Scientist: The target is a DUF6559 family protein from Shewanella.

Target sequence: YMYMEGTTMLVRMMKNRAIKAFAKKLPKFLVVSWGSSDEYSPGQVNKAIAETGCNAAYVHYAYAMFCSEDRFNEVCNADYAELKGEIGDLCFGGNSSFSSSDFSVSTDSHSFGDSGYTD

Starting minibinder sequence: QIFSPEAKRKIKYRLRQMIEYLKNADADDDDGDDDLYYSLYKVLDDPDIDDEQLLIVMSVIIQLIFN

Predicted starting complex, target first:
Amino acid sequence: YMYMEGTTMLVRMMKNRAIKAFAKKLPKFLVVSWGSSDEYSPGQVNKAIAETGCNAAYVHYAYAMFCSEDRFNEVCNADYAELKGEIGDLCFGGNSSFSSSDFSVSTDSHSFGDSGYTD
Amino acid sequence: QIFSPEAKRKIKYRLRQMIEYLKNADADDDDGDDDLYYSLYKVLDDPDIDDEQLLIVMSVIIQLIFN
């Protein structure tokens, strides 16, 4: 048995590129269009992908990022926990307990762990 | 088999030109993907590339054009 590491790597890189683009481009569109939320509907996510020019081939990752688990399971046969794990590894240093609102952070302002505290 | 060996050589040449164009168009972006373009060239330079792998490279390039 032999596997073609080169094209397998390309497919993985395109997946990671799509996830990063979702994380960068979708939060602003979702908030501007429907307000801040911990979750959005699959229809809202579909619209956001189309309007920001993100890669719809990986839409199941966007559902895992921005929809509730119940809404995800209505539209996808993929494993929600597995996809959340992959996104957490890529975007949050291994933390898979994120919500859609965690993608709206535009800077590294998290150093004290309490956003209400400033000096 | 979809492509003759001669057709594969011509296609690989054209795809390298497209990758170079996309790489240069992406160079002004803070999120540039140097590793992706390197990996695309690496796959295309494989002398044992088959038709399926070549179609995957084409698919990736099409995705990069539209996204």

All structures and all effects of mutations discussed here come from computational prediction, not from measurement.

What does Y21K/D29S do, in the binder's first helix and the loop after it?

Colleague: It is predicted to leave binding about the same, so the starting design stays as the parent sequence. Neither position has a steady contact with the target before or after, which may explain why changing their charges matters so little.

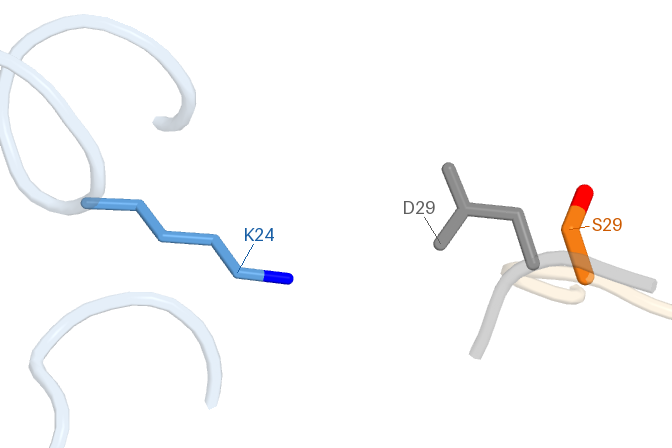
D29S is shown with target K24, with the old side chain in gray, the new one in orange and the target residue in blue. Throughout, dashed lines are the polar contacts of just the one model drawn; only those that persist from model to model count as bonds in the text.

Scientist: What about L36K, in helix 2?

Colleague: That is expected to reduce affinity greatly, and it is dropped. Binder L36 nestles against target M13 and M14, whereas the mutant has no reliably placed complex. Burying a charged lysine against those nonpolar methionines is probably costly.

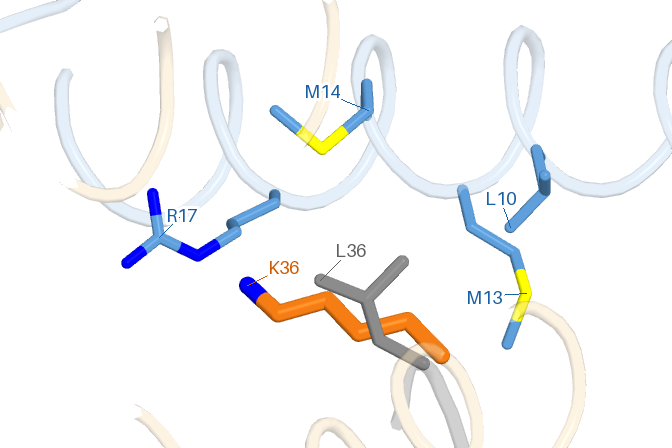
L36K is laid onto the parent's pose beside target L10, M13, M14 and R17.

Scientist: How does Q53I, in helix 3, fare?

Colleague: It scores far below the parent sequence, so glutamine stays. Both side chains rest against target T7, and the contacts alone don't explain the loss.

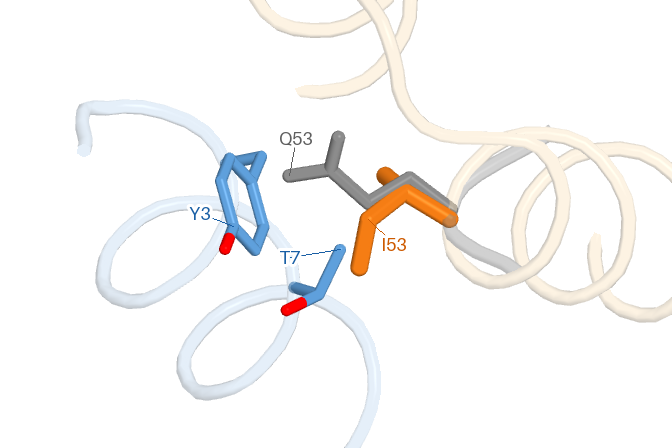
Q53I appears near target Y3 and T7, with the old binder laid onto the new pose.

Scientist: And N67A, at the binder's C-terminus?

Colleague: Predicted affinity hardly moves, and the mutation isn't kept. The asparagine lies against target N55, while alanine only grazes target G53. That terminal contact with N55 seems dispensable.

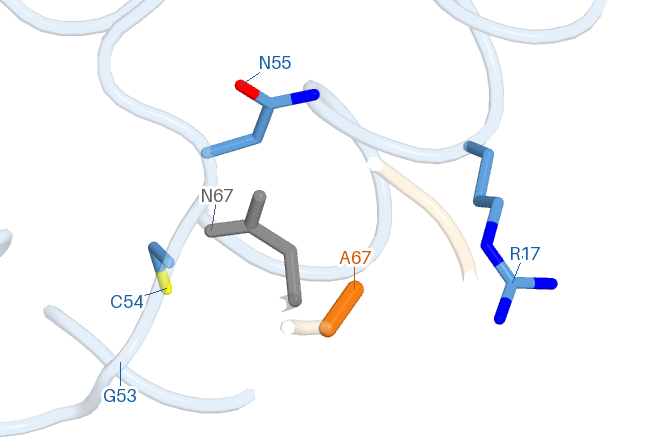
N67A is shown with target R17, G53, C54 and N55.

Scientist: What happens with Q63I, near the end of helix 3?

Colleague: It is predicted to weaken binding sharply and is discarded. Binder Q63 both leans on target M14 and hydrogen bonds to target N55. Isoleucine keeps the methionine contact but has no amide to form the bond. The likely lesson is that this spot needs a polar tip as well as packing.

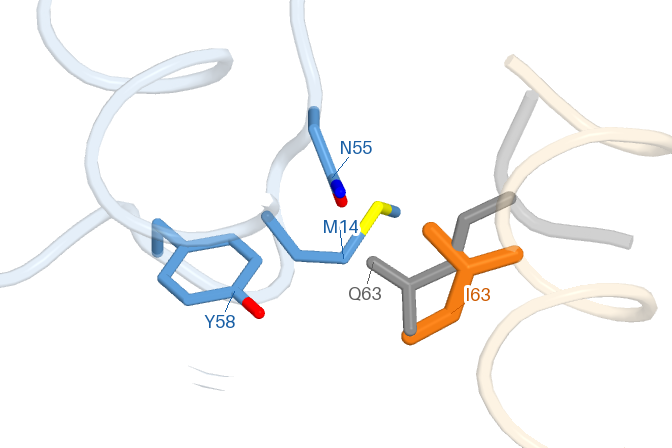
Q63I is drawn among target M14, N55 and Y58.

Scientist: What does the neighboring mutation, L64F, do?

Colleague: This mutant scores far below the parent sequence, which is retained. Binder L64 fits against target M14 and R17, but with phenylalanine the binding arrangement becomes uncertain. Both residues are hydrophobic, so the trouble may be the size and rigidity of the ring.

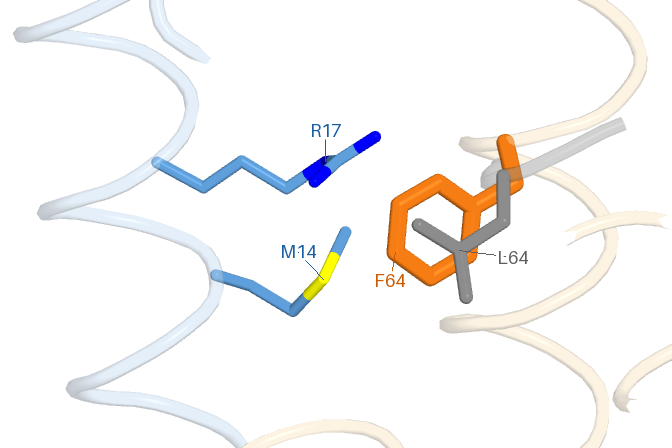
L64F is shown beside target M14 and R17.

Scientist: Back in the loop, how does D29A compare?

Colleague: It comes out about level and isn't carried forward. Neither residue at binder position 29 steadily touches the target. A salt bridge appears between binder D26 and target R17, but brings no evident net benefit.

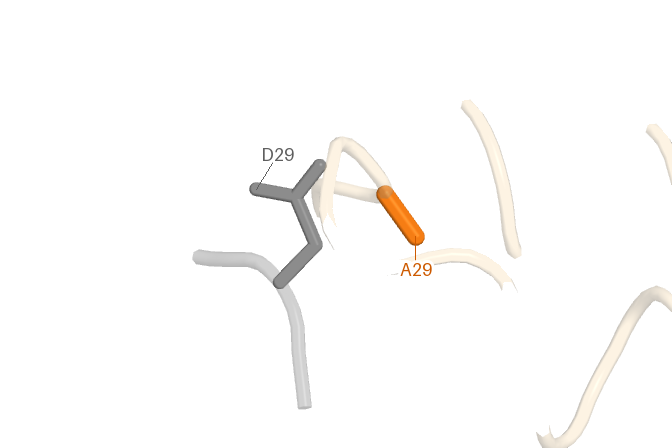
D29A is shown with the old binder laid onto the new pose.

Scientist: What about L36Q, in helix 2?

Colleague: A large loss of affinity is expected, so leucine remains. In place of its packing against target M13 and M14, there is again no dependable model of the complex. Glutamine is neutral, so charge alone can't account for both mutants here. The methionines appear to need a hydrophobic partner.

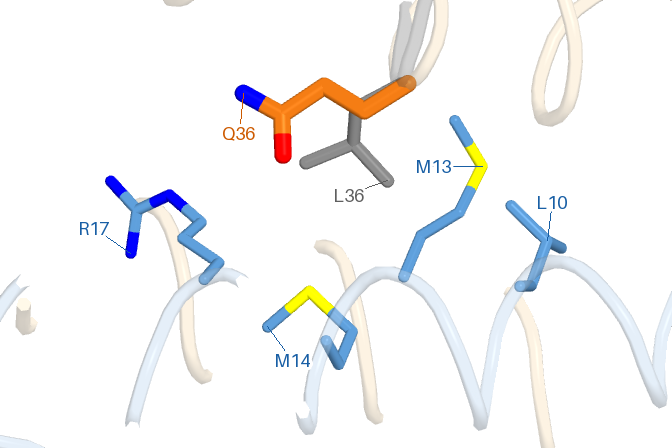
L36Q is laid onto the parent's pose near target L10, M13, M14 and R17.

Scientist: How does V60I/I61V, in helix 3, turn out?

Colleague: Binding is predicted to be much the same, and the parent sequence stands. Binder V60 touches target M14, and the longer isoleucine also reaches target L10. Binder position 61 has no lasting contact in either form. At least in this pair, broader packing brings no gain.

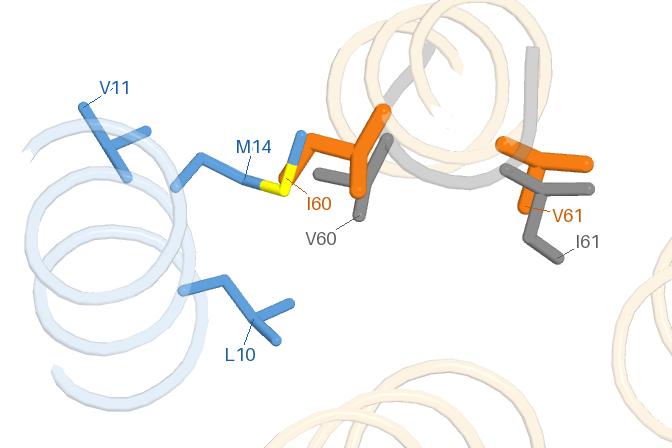
V60I/I61V is shown with target L10, V11 and M14.

Scientist: And L64I, further along that helix?

Colleague: It scores on a par with the parent sequence and isn't adopted. Isoleucine holds on to target M14 but loses leucine's contact with target R17. Taken with L64F, this suggests that a medium-sized aliphatic side chain matters more here than reaching the arginine.

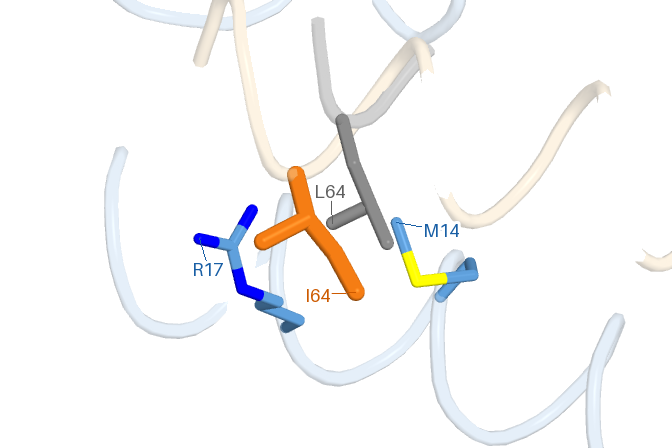
L64I is drawn next to target M14 and R17.

Scientist: What does D33L do, in the loop leading into helix 2?

Colleague: Expected affinity is essentially unchanged, so aspartate stays. Its salt bridge with target R17 gives way to leucine packing against the same residue. Arginine has a hydrocarbon stem as well as a charged tip, so one kind of contact may substitute for the other.

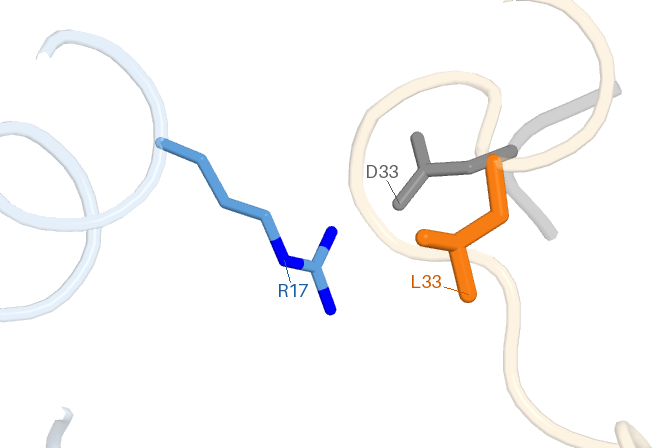
D33L appears beside target R17, with the old binder laid onto the new pose.

Scientist: What about D31W/I56M, in the loop and helix 3?

Colleague: The pair is predicted to weaken binding greatly and is set aside. Binder D31 has no steady partner, while tryptophan reaches target A21. Binder I56 rests on target T7, and methionine keeps that contact and adds target V11. The added contacts don't explain the decline, and neither mutation can be blamed individually.

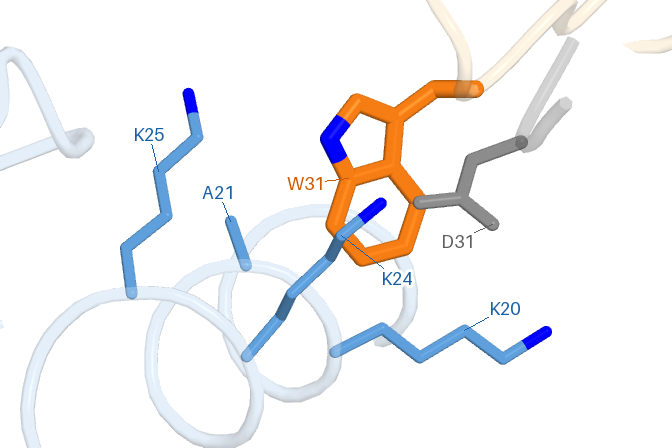
D31W is shown with target K20, A21, K24 and K25.

Scientist: How does Q53Y/I56N, early in helix 3, compare?

Colleague: It scores far below the parent sequence and is dropped. Both original residues sit against target T7, and the mutant cannot be placed on the target with confidence. A bulky ring at binder position 53, lost hydrophobicity at 56, or both could be responsible.

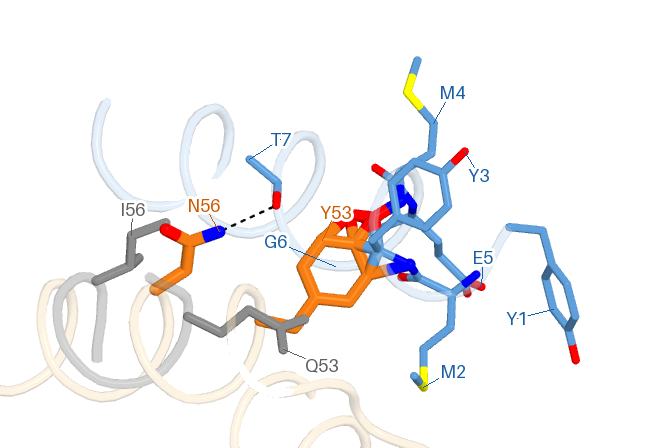
Q53Y/I56N is drawn with target residues Y1 through T7.

Scientist: And D35N/L64F, spanning helices 2 and 3?

Colleague: This is expected to reduce affinity steeply, so neither mutation is kept. In the parent sequence, binder D35 just brushes target M13, while binder L64 meets target M14 and R17. The mutant's placement is unreliable. L64F alone behaves similarly and could account for the result, which tells us little about D35N.

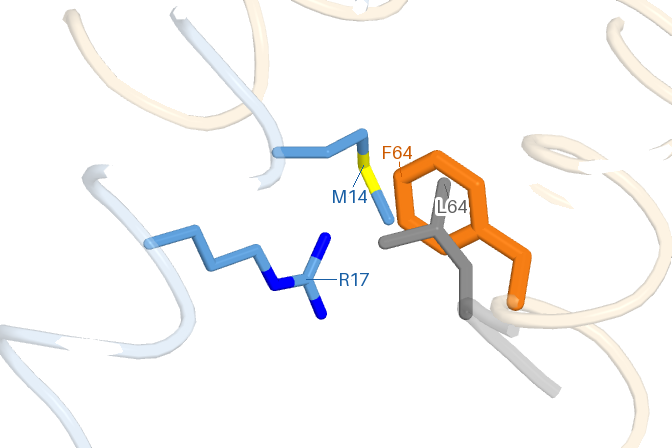
L64F is shown alongside target M14 and R17.

Scientist: What happens with D29E in the loop?

Colleague: No real change in binding is predicted, and the parent sequence carries on. The longer acid, like aspartate, finds no stable partner on the target. With serine and alanine also tolerated, this position seems to contribute little.

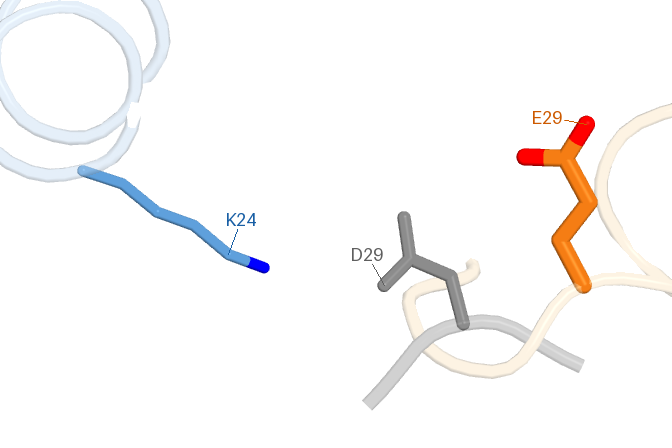
D29E is drawn with target K24.

Scientist: What about S39M/N67Q, in helix 2 and at the C-terminus?

Colleague: This mutant is predicted to strengthen binding, and it becomes the parent sequence. Binder S39 only skims target M9, L10 and M13, whereas methionine settles against them. At binder position 67, glutamine exchanges the contact with target N55 for glancing ones with target R17 and G53. A flexible, nonpolar side chain covering a hydrophobic patch is a plausible source of the gain, though neither mutation is seen on its own.

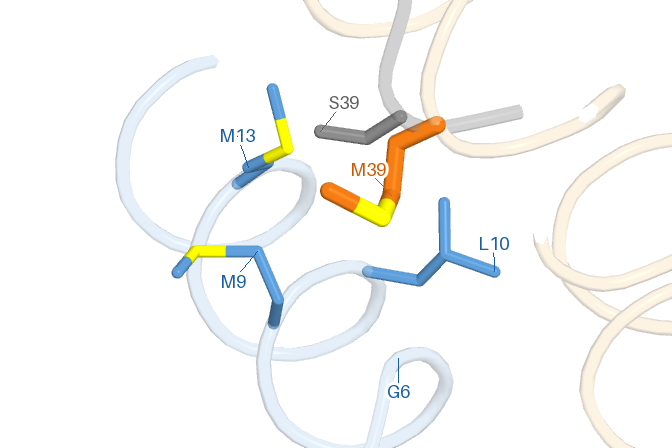
S39M is shown among target G6, M9, L10 and M13.

Scientist: How does Y37F, in helix 2, fare on that background?

Colleague: It is expected to enhance affinity, and it joins S39M/N67Q in the parent sequence. Neither tyrosine nor phenylalanine steadily contacts the target. Elsewhere, binder D33 gains packing against target R17, while binder L64 loses it. Removing the hydroxyl may subtly alter how the binder's own helices and loop sit, but the contacts don't establish a cause.

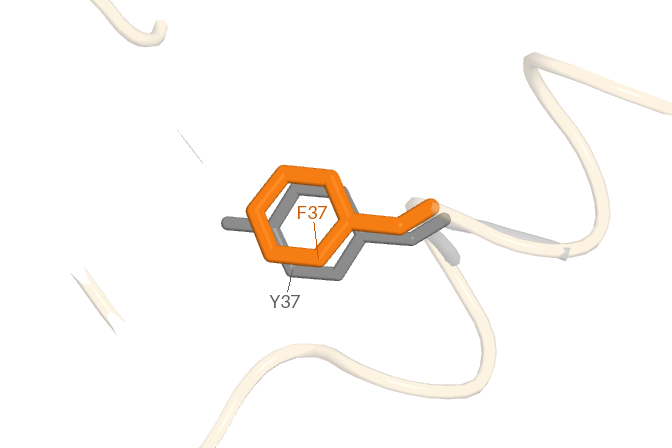
The binder's Y37F mutation is shown in close-up.

Scientist: And V43M/I62M, in helices 2 and 3?

Colleague: It scores below the current parent sequence and is not kept. Binder V43 lies against target G6 and L10, and methionine extends to target T7 too. Binder position 62 has no steady contact either way. Meanwhile, binder V60 picks up target L10, and binder D33 loses its packing against target R17. The longer side chain at 43 might nudge the helices out of their fit, but I62M could also contribute.

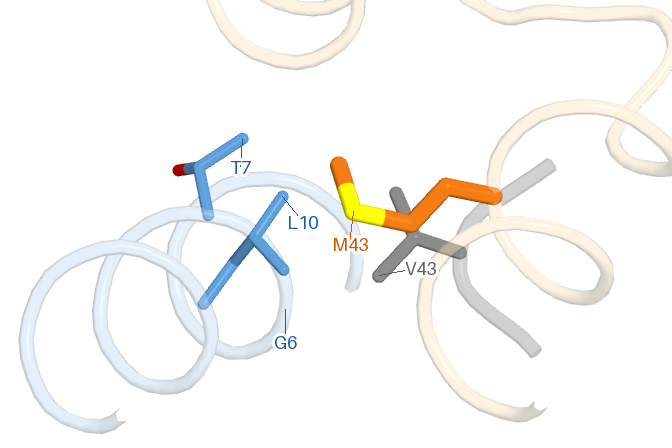
V43M is shown with target G6, T7 and L10.

Scientist: Which design comes out best overall?

Colleague: The one carrying Y37F/S39M/N67Q, which scores far above the starting design and has a confidently modelled interface. In that complex, binder D31 and D33 form salt bridges with target K24 and R17, respectively. Binder Q67 now hydrogen bonds to target R17 and rests against target N55.

Final minibinder sequence: QIFSPEAKRKIKYRLRQMIEYLKNADADDDDGDDDLFYMLYKVLDDPDIDDEQLLIVMSVIIQLIFQ

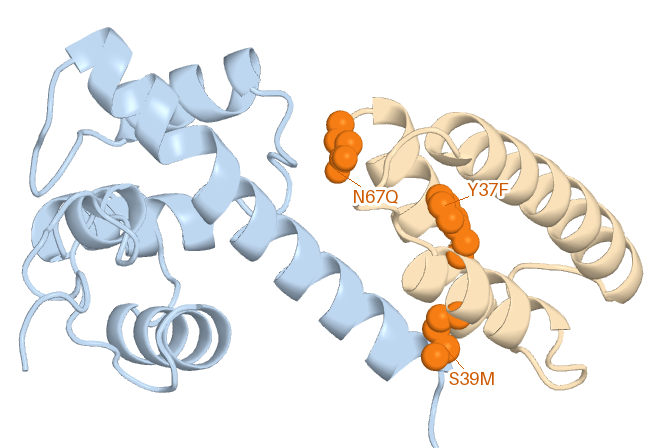
The whole final complex is shown with the target in pale blue, the binder in pale orange and the Y37F/S39M/N67Q side chains as orange spheres.

Scientist: So what does this target want from a binder?

Colleague: The predictions favor a hydrophobic face, formed by binder helices 2 and 3, against target M9, L10, M13 and M14. On the binder, that means leucine at 36 and 40, methionine at 39, valine at 43, and medium or small aliphatic residues at 60 and 64, where isoleucine is tolerated. The support for methionine at 39 is shared with glutamine at 67. Phenylalanine is preferred to tyrosine at 37, apparently indirectly.

Around that face, they favor keeping binder Q53 and I56 against target T7, and binder Q63 for its hydrogen bond to target N55. Binder position 33 can meet target R17 with either aspartate or leucine, and binder positions 29 and 67 have some latitude.

The binder changes they argue against are polar or charged residues at 36, phenylalanine at 64, and isoleucine in place of glutamine at 53 or 63. Extra bulk also calls for caution: the pairs with methionine at 43 or 56 touch more of the target, yet are predicted to bind more weakly.